# Nanobody design against a Cunninghamellaceae SWIM-type domain-containing protein

The nanobody covered a mostly helical surface of the target, a SWIM-type domain-containing protein from Cunninghamellaceae, along with an adjoining loop. All structures and binding effects here were predicted by computer, and none was an experimental finding.

Target sequence: MNEQQSESLLNEVLGTIQHSKEMTYDQVRVLHCLLGNTVVEALHLIDTDSVARLECGDQAKRHLYRIQDTVEAPKEKKETQLCFLLPRHCTCGVFLSSVICEQKALVCRHVLAALLFEALQRQQGIITLDEETFAEILYTWNPPTTHRT

Starting nanobody: QVQLQESGGGLVQAGGSLRLSCAASGRSIDDYAMGWFRQAPGKEREFVATIYGFLDYTYYTDSVKGRFTISRDNAKNTVYLQMNSLKPDDTAVYYCAALSRVGGIPRRPESYDYWGQGTQVTVSS

Folding the sequences together gives this model.
């Protein structure tokens, strides 16, 4: 399966999750075949309430995702990442190295957690901010992403 | 078809621990999402925990998070529920269940194809 076919399948599965608002056993099997352990890490982030959607403006048109990484993976530091879904982007070093540079992964665990948060239509973790606070977060929390180990 | 038999229930003081076992036969637990459910007198059967047989993912209902641990031993074809810090509200018949149904949702009891007979857990104050 090439990268374009893999991304299409990911998007199709996310769409079916959004219709049901729950993950079925088969959907987890498909995602695991497609993304490997990244699925387990993303589900852990959701199950530990580590995903927050920060939004502002009318109809919550401006939004981003704050991911408090609680996954205990080897060599992984616990830190906060910011994600966007339009286009898909994350401040973590894995996104830069494996998704962008090496093109070995479709998504990092943080982007996948944000995608699943939206598909599951979670209401816990939505934080409404005023426009000034939201803009400050964008301005100050957009550093270059790296794995500096 | 898989057949499931729970064991390890009993009477325990509040704050105590029990370990439930669910022995599976006929098919490998790798083929299923394995779940624990419980039913207190006068209540509907409720979800407790699930583990996928094919990967290390576990999910718990909120009231047992941090106290209960679901695990598996594929060599023995057995699923466990370690229950710590037991409370009188945990008193129920505990059921093991297996899900292979297309479109099945692990936290919903109607999604599960196979069920054990149940084992009683009673927590006294």
């Amino acid at each position: 399966m090439n990268e374009q076919q893999s991304e299409s399948l990911l998007n199709e599965v996310l769409g079916t999750i959004q219709h049901s608002k729950e993950m079925t056993y088969d959907q987890v099997r498909v995602l695991h075949c497609l993304l490997g352990n990244t699925v387990v890490e993303a589900l852990h982030l959701i199950d530990t309430d580590s995903v927050a959607r920060l939004e502002c403006g009318d109809q919550a048109k401006r939004h981003l995702y704050r991911i408090q990484d609680t996954v205990e993976a080897p060599k992984e530091k616990k830190e906060t990442q910011l994600c966007f879904l339009l286009p898909r982007h994350c401040t973590c070093g894995v996104f830069l190295s494996s998704v962008i540079c090496e093109q070995k992964a479709l998504v990092c665990r943080h982007v996948l957690a944000a995608l699943l948060f939206e598909a599951l239509q979670r209401q816990q973790g939505i934080i409404t901010l005023d426009e000034e606070t939201f803009a400050e977060i964008l301005y100050t929390w957009n550093p270059p992403t790296t794995h500096r180990t | 078809q898989v057949q499931l038999q729970e064991s390890g229930g009993g009477l325990v003081q509040a704050g105590g621990s029990l370990r439930l076992s669910c022995a599976a036969s006929g098919r490998s637990i790798d083929d299923y999402a394995m779940g624990w459910f419980r039913q207190a007198p006068g209540k509907e059967r409720e979800f407790v925990a699930t583990i996928y047989g094919f990967l290390d993912y576990t999910y718990y209902t909120d009231s047992v998070k941090g106290r209960f641990t679901i695990s598996r031993d594929n060599a023995k074809n057995t699923v466990y529920l370690q229950m710590n810090s037991l409370k009188p509200d945990d008193t129920a018949v505990y059921y093991c269940a297996a899900l292979s149904r297309v479109g099945g949702i692990p936290r919903r009891p109607e999604s599960y194809d196979y069920w054990g007979q149940g084992t009683q857990v009673t927590v006294s104050s």

Numbering ran sequentially along each chain, without an antibody scheme. Initially, the binder's CDR1 met target Tyr25, CDR2 stretched from there to Asp47, and CDR3 reached Glu22, Tyr25 and Asp26. Each step changed the parent, meaning the best design so far.

## 1. Position 33 in CDR1

The first swap was alanine 33 to threonine, where alanine had rested against target Tyr25. It was predicted to make a far stronger binder and became the parent.

Thr33 hydrogen-bonded to Tyr25 through both side chain and backbone, and the pose shifted. Binder Asp31 gained a salt bridge to target Arg29, while binder Tyr52 left Tyr25 and Val28 to bond with Asp47. The added hydroxyl probably helped anchor this arrangement.

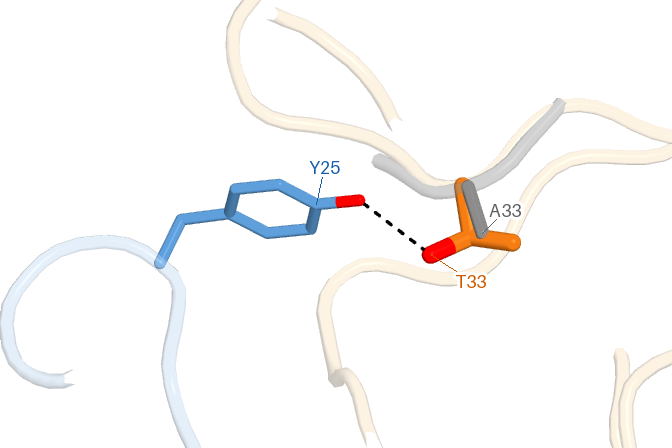
Alanine 33 to threonine beside target Tyr25, with the old binder laid onto the new pose, the old side chain gray, the new one orange and the target blue. Throughout, dashed lines are the polar contacts of just the one model drawn; the text counts only contacts that most of the models share.

## 2. Position 102 in CDR3

Valine 102 to proline replaced a residue that lay against target Met23, Tyr25, Val28 and Leu43 and shared a backbone hydrogen bond with Met23. The variant was computed to be about as strong as the parent, which stayed.

Proline, lacking an amide hydrogen, lost that bond and traded Leu43 for Thr24. Its nonpolar ring and new backbone bonds elsewhere may have compensated.

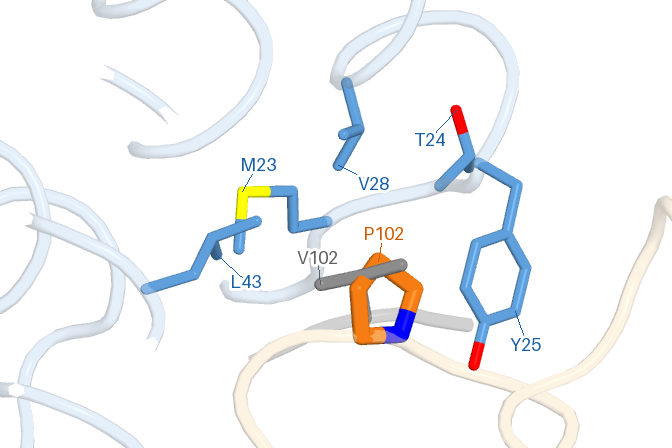
Valine 102 to proline among target Met23, Thr24, Tyr25, Val28 and Leu43.

## 3. Position 54 in CDR2

Phenylalanine 54 to methionine removed a ring touching target Tyr25, Val28, Arg29 and His32. The variant was expected to associate far less readily and was dropped.

No reliable pose emerged. A flexible chain probably could not replace a broad, flat ring along this helix.

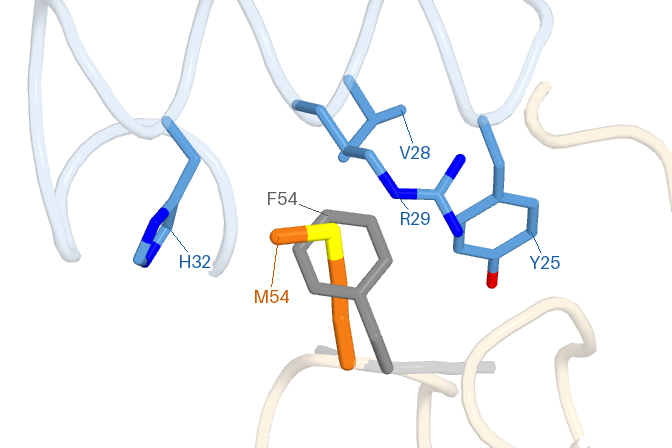
Phenylalanine 54 to methionine near target Tyr25, Val28, Arg29 and His32.

## 4. Positions 57 in CDR2 and 100 in CDR3

This step combined tyrosine 57 to alanine with serine 100 to isoleucine. The tyrosine had contacted target Val40 and hydrogen-bonded to His44, and the serine had grazed Tyr25. The pair weakened predicted binding and was discarded.

Ala57 retained only Val40, and Ile100 stayed peripheral. Lost bulk at 57 was a plausible cause, though neither swap was isolated.

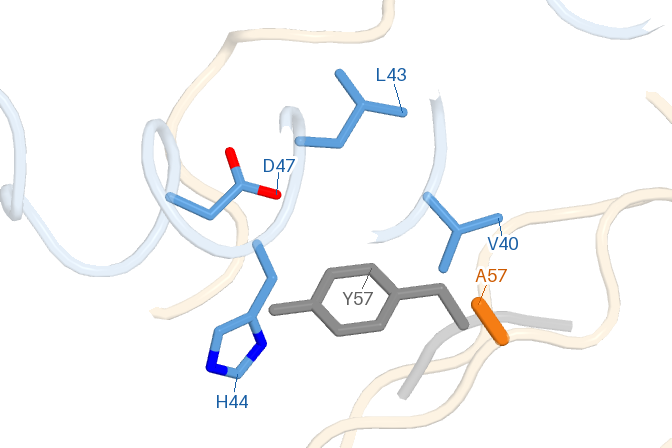
Tyrosine 57 to alanine near target Val40, Leu43, His44 and Asp47.

## 5. Position 55 in CDR2

Leucine 55 to phenylalanine altered a side chain nestled among target Val28, His32 and Val40. Modelled binding was far weaker, so the parent stood.

The ring lost His32, and binder Arg101 lost its salt bridge to target Glu22. This site seemed to demand a particular shape as well as hydrophobicity.

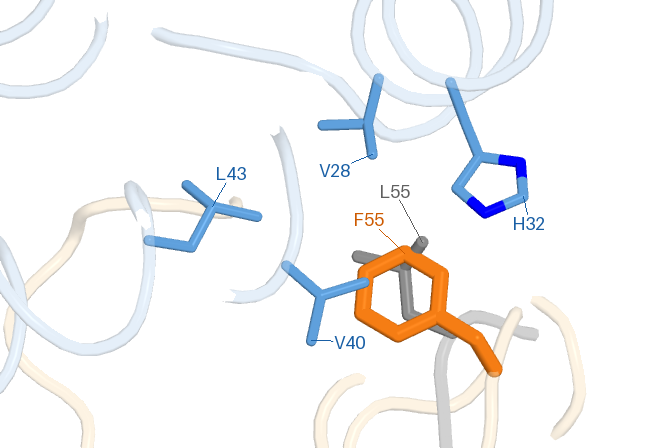
Leucine 55 to phenylalanine near target Val28, His32, Val40 and Leu43.

## 6. Positions 104 and 106 in CDR3

Glycine 104 to serine came with proline 106 to isoleucine. The old residues had only brushed target Arg122 and Asp47, respectively. The variant was predicted to associate more readily, and both swaps were carried forward.

Ser104 made no lasting contact, but Ile106 settled against Asp47, whose backbone gained a hydrogen bond from binder Arg107. A closer fit there may have helped, though the credit belonged to the pair.

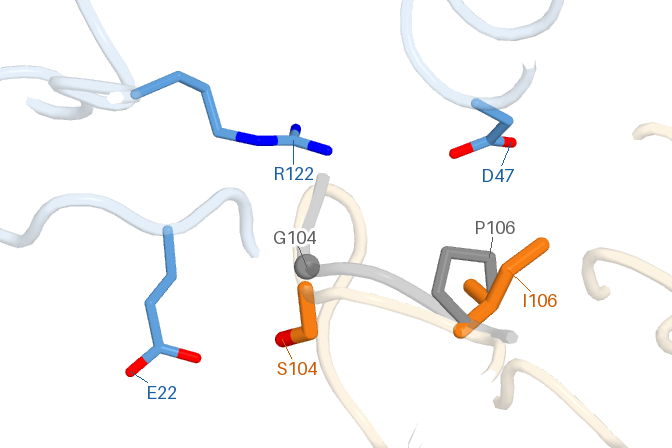
Glycine 104 to serine and proline 106 to isoleucine, with target Glu22, Asp47 and Arg122.

## 7. Position 102 in CDR3

Valine 102 to threonine changed the residue lying against target Met23, Tyr25, Val28 and Leu43. It was predicted to leave a far weaker binder and was not kept.

Threonine preserved the backbone bond to Met23 but lost side-chain contact with Met23 and Leu43. Since proline had been tolerated without that bond, nonpolar character appeared to matter more.

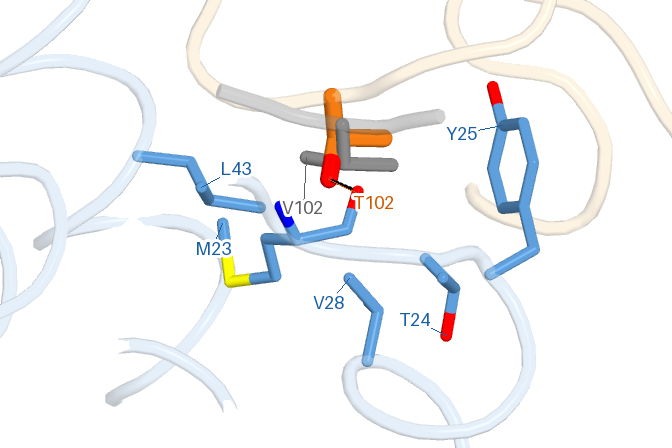
Valine 102 to threonine among target Met23, Thr24, Tyr25, Val28 and Leu43.

## 8. Position 52 in CDR2

Tyrosine 52 to tryptophan replaced a ring that touched target Leu43 and hydrogen-bonded to Asp47. The variant was computed to be much the weaker binder, and tyrosine stayed.

Tryptophan reached Val40 and Leu43 but lost the Asp47 bond. Binder Phe54 also parted from target His32, and binder Arg101 lost its bridge to Glu22. The missing hydroxyl and extra bulk probably both hurt.

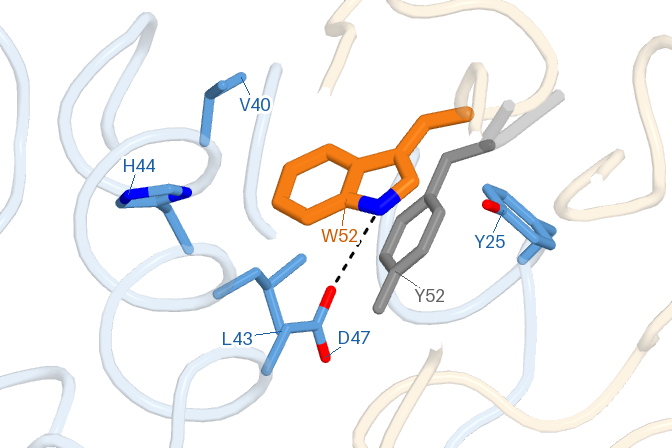
Tyrosine 52 to tryptophan near target Tyr25, Val40, Leu43, His44 and Asp47.

## 9. Position 107 in CDR3

Arginine 107 to asparagine removed a residue bonded to the backbone of target Asp47 and salt-bridged to Asp49. The variant was expected to associate about as readily as the parent, which was retained.

Asparagine held no stable contact, suggesting that the arginine's links, perhaps exposed to water, added little.

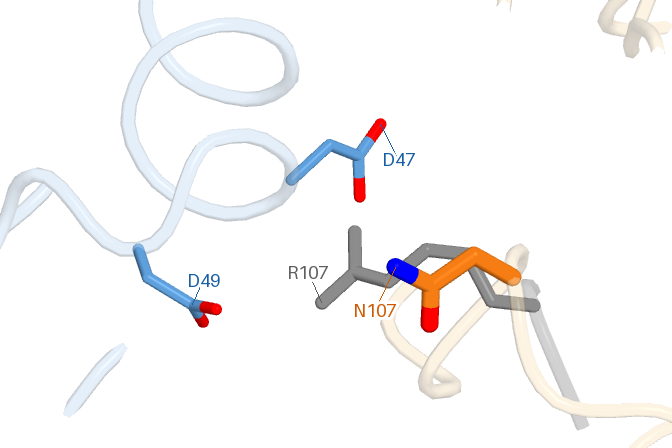
Arginine 107 to asparagine near target Asp47 and Asp49.

## 10. Position 55 in CDR2

Leucine 55 to isoleucine rearranged the side chain touching target Val28, His32 and Val40. Predicted binding fell sharply, and the swap was dropped.

Only the Val40 contact survived. Isoleucine branches nearer the backbone, so this result, like phenylalanine's, pointed to a site fitted to leucine's shape.

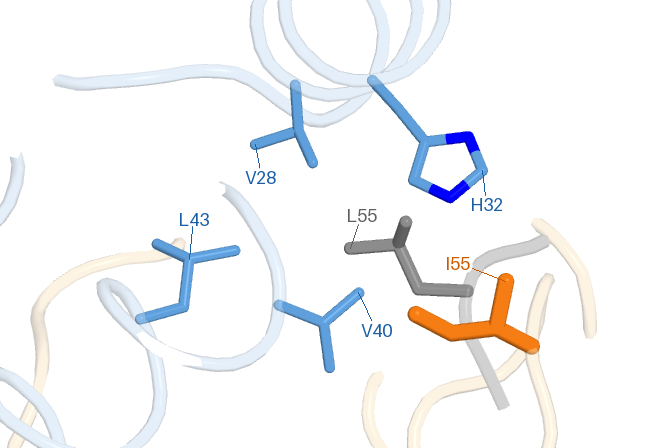
Leucine 55 to isoleucine near target Val28, His32, Val40 and Leu43.

## 11. Position 53 in CDR2

Glycine 53 to isoleucine added a side chain where the backbone had hydrogen-bonded to target Tyr25. The variant was modelled as far weaker and set aside.

It could not be placed on the target with confidence. The loop may have needed glycine's small size or backbone freedom.

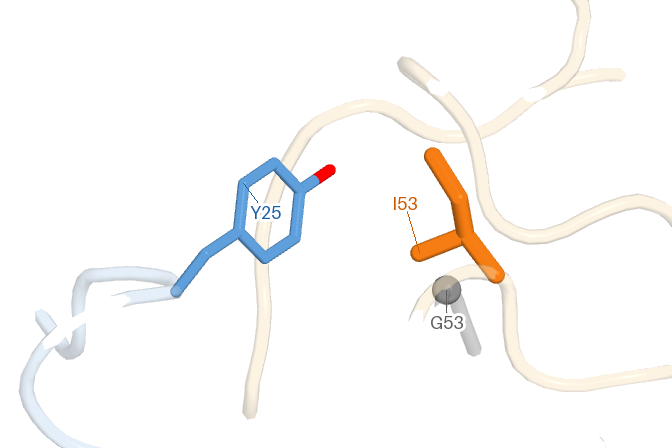
Glycine 53 to isoleucine beside target Tyr25.

## 12. Position 57 in CDR2

Tyrosine 57 to leucine replaced the ring touching target Val40 and hydrogen-bonded to His44. The variant was predicted to associate more readily and became the parent.

Leucine kept only Val40, while binder Asp30 gained a salt bridge and a backbone hydrogen bond to target Arg29. Binder Arg107 lost its Asp49 bridge. Alanine had also kept only Val40, in a weaker double variant, so leucine perhaps supplied enough bulk while letting the binder settle toward Arg29.

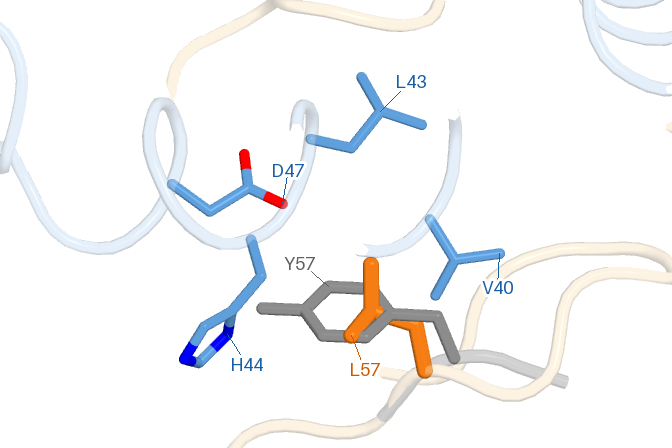
Tyrosine 57 to leucine near target Val40, Leu43, His44 and Asp47.

## 13. Positions 31 and 32 in CDR1

Aspartate 31 to asparagine was paired with tyrosine 32 to glutamate. The aspartate had bridged to target Arg29, and the tyrosine had skimmed Tyr25. Together they were predicted to leave a far weaker binder, and neither was kept.

The pose became uncertain. Losing the charge facing Arg29 may have contributed, as may losing the neighboring ring.

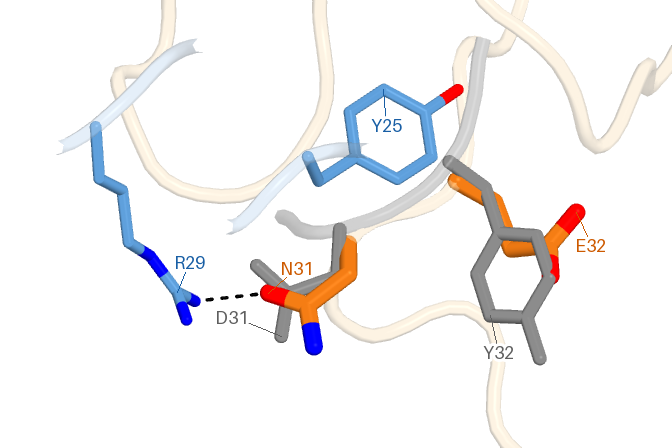
Aspartate 31 to asparagine and tyrosine 32 to glutamate, near target Tyr25 and Arg29.

## 14. Positions 56 in CDR2 and 100 in CDR3

Aspartate 56 to leucine accompanied serine 100 to histidine. The aspartate had lightly touched target Val40, and the serine Thr24 and Tyr25. The variant was computed to be weaker, leaving the parent in place.

Neither new residue gained a contact, and binder Asp30 lost both links to target Arg29, suggesting an indirect effect of one or both swaps.

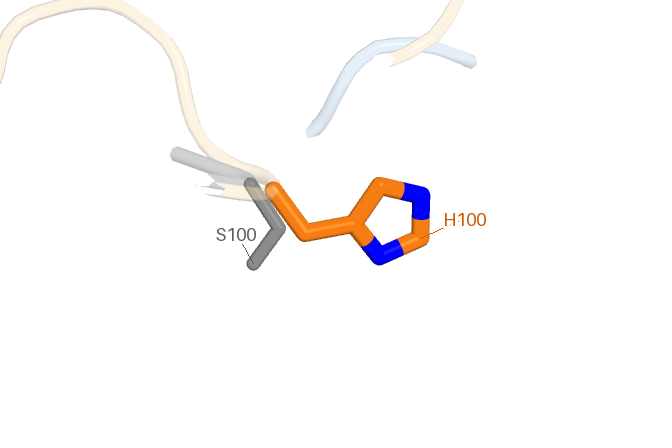
Serine 100 to histidine, with no target residue close enough to draw.

## 15. Positions 53 and 59 in CDR2

Glycine 53 to lysine came with tyrosine 59 to proline. The glycine had bonded to target Tyr25, and the tyrosine had touched and hydrogen-bonded to both His44 and Asp47. The variant was expected to associate far less readily and was dropped.

No dependable pose was found. Crowding at 53 would fit the isoleucine result, but proline also removed a well-connected ring and could have distorted the backbone.

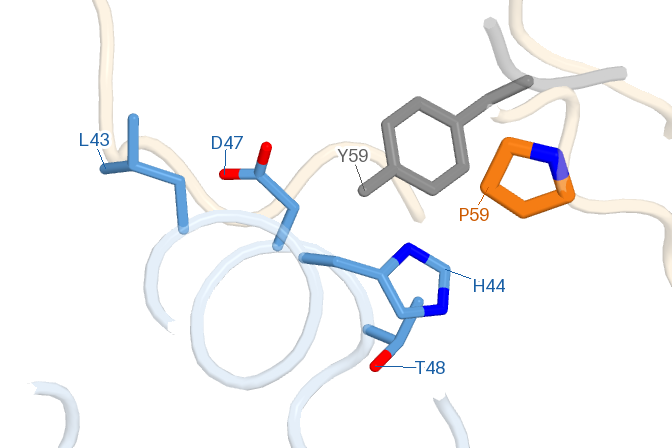
Tyrosine 59 to proline near target Leu43, His44, Asp47 and Thr48.

## The resulting design

The best design came from step 12 and differed from the start by Thr33, Leu57, Ser104 and Ile106. It was predicted to bind far more strongly than the starting nanobody, with a confidently modelled interface.

Final sequence: QVQLQESGGGLVQAGGSLRLSCAASGRSIDDYTMGWFRQAPGKEREFVATIYGFLDLTYYTDSVKGRFTISRDNAKNTVYLQMNSLKPDDTAVYYCAALSRVGSIIRRPESYDYWGQGTQVTVSS

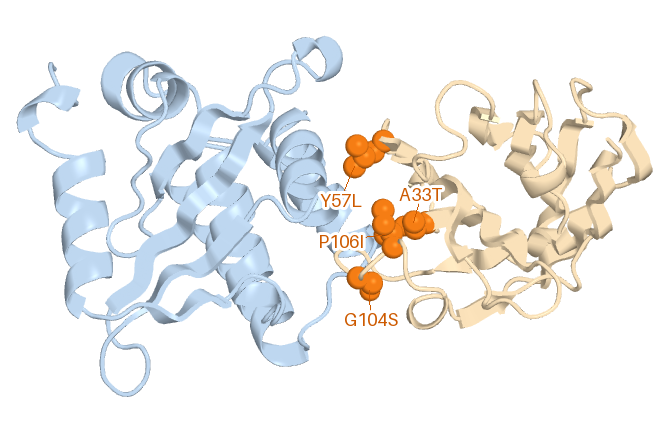
The whole final complex, with the target pale blue, the binder pale orange and the side chains that differ from the start as orange spheres.

## What the predictions favored

Around target Tyr25, the predictions favored a hydrogen-bonding threonine at binder position 33, glycine at 53 and an aromatic ring at 54. Target Val28, His32, Val40 and Leu43 called for well-fitted nonpolar side chains: leucine at 55 and 57, and valine or proline at 102. The best design also faced target Arg29 with aspartates at 30 and 31, and Asp47 with tyrosines at 52 and 59 and isoleucine at 106, although only 52 among these was tested alone. Binder Arg107 appeared dispensable.

The changes to avoid were a polar group at 102, a reshaped side chain at 55, methionine at 54, and added bulk at 52 or 53. Larger residues at 100 appeared only in weaker double variants, so the case against them remained tentative.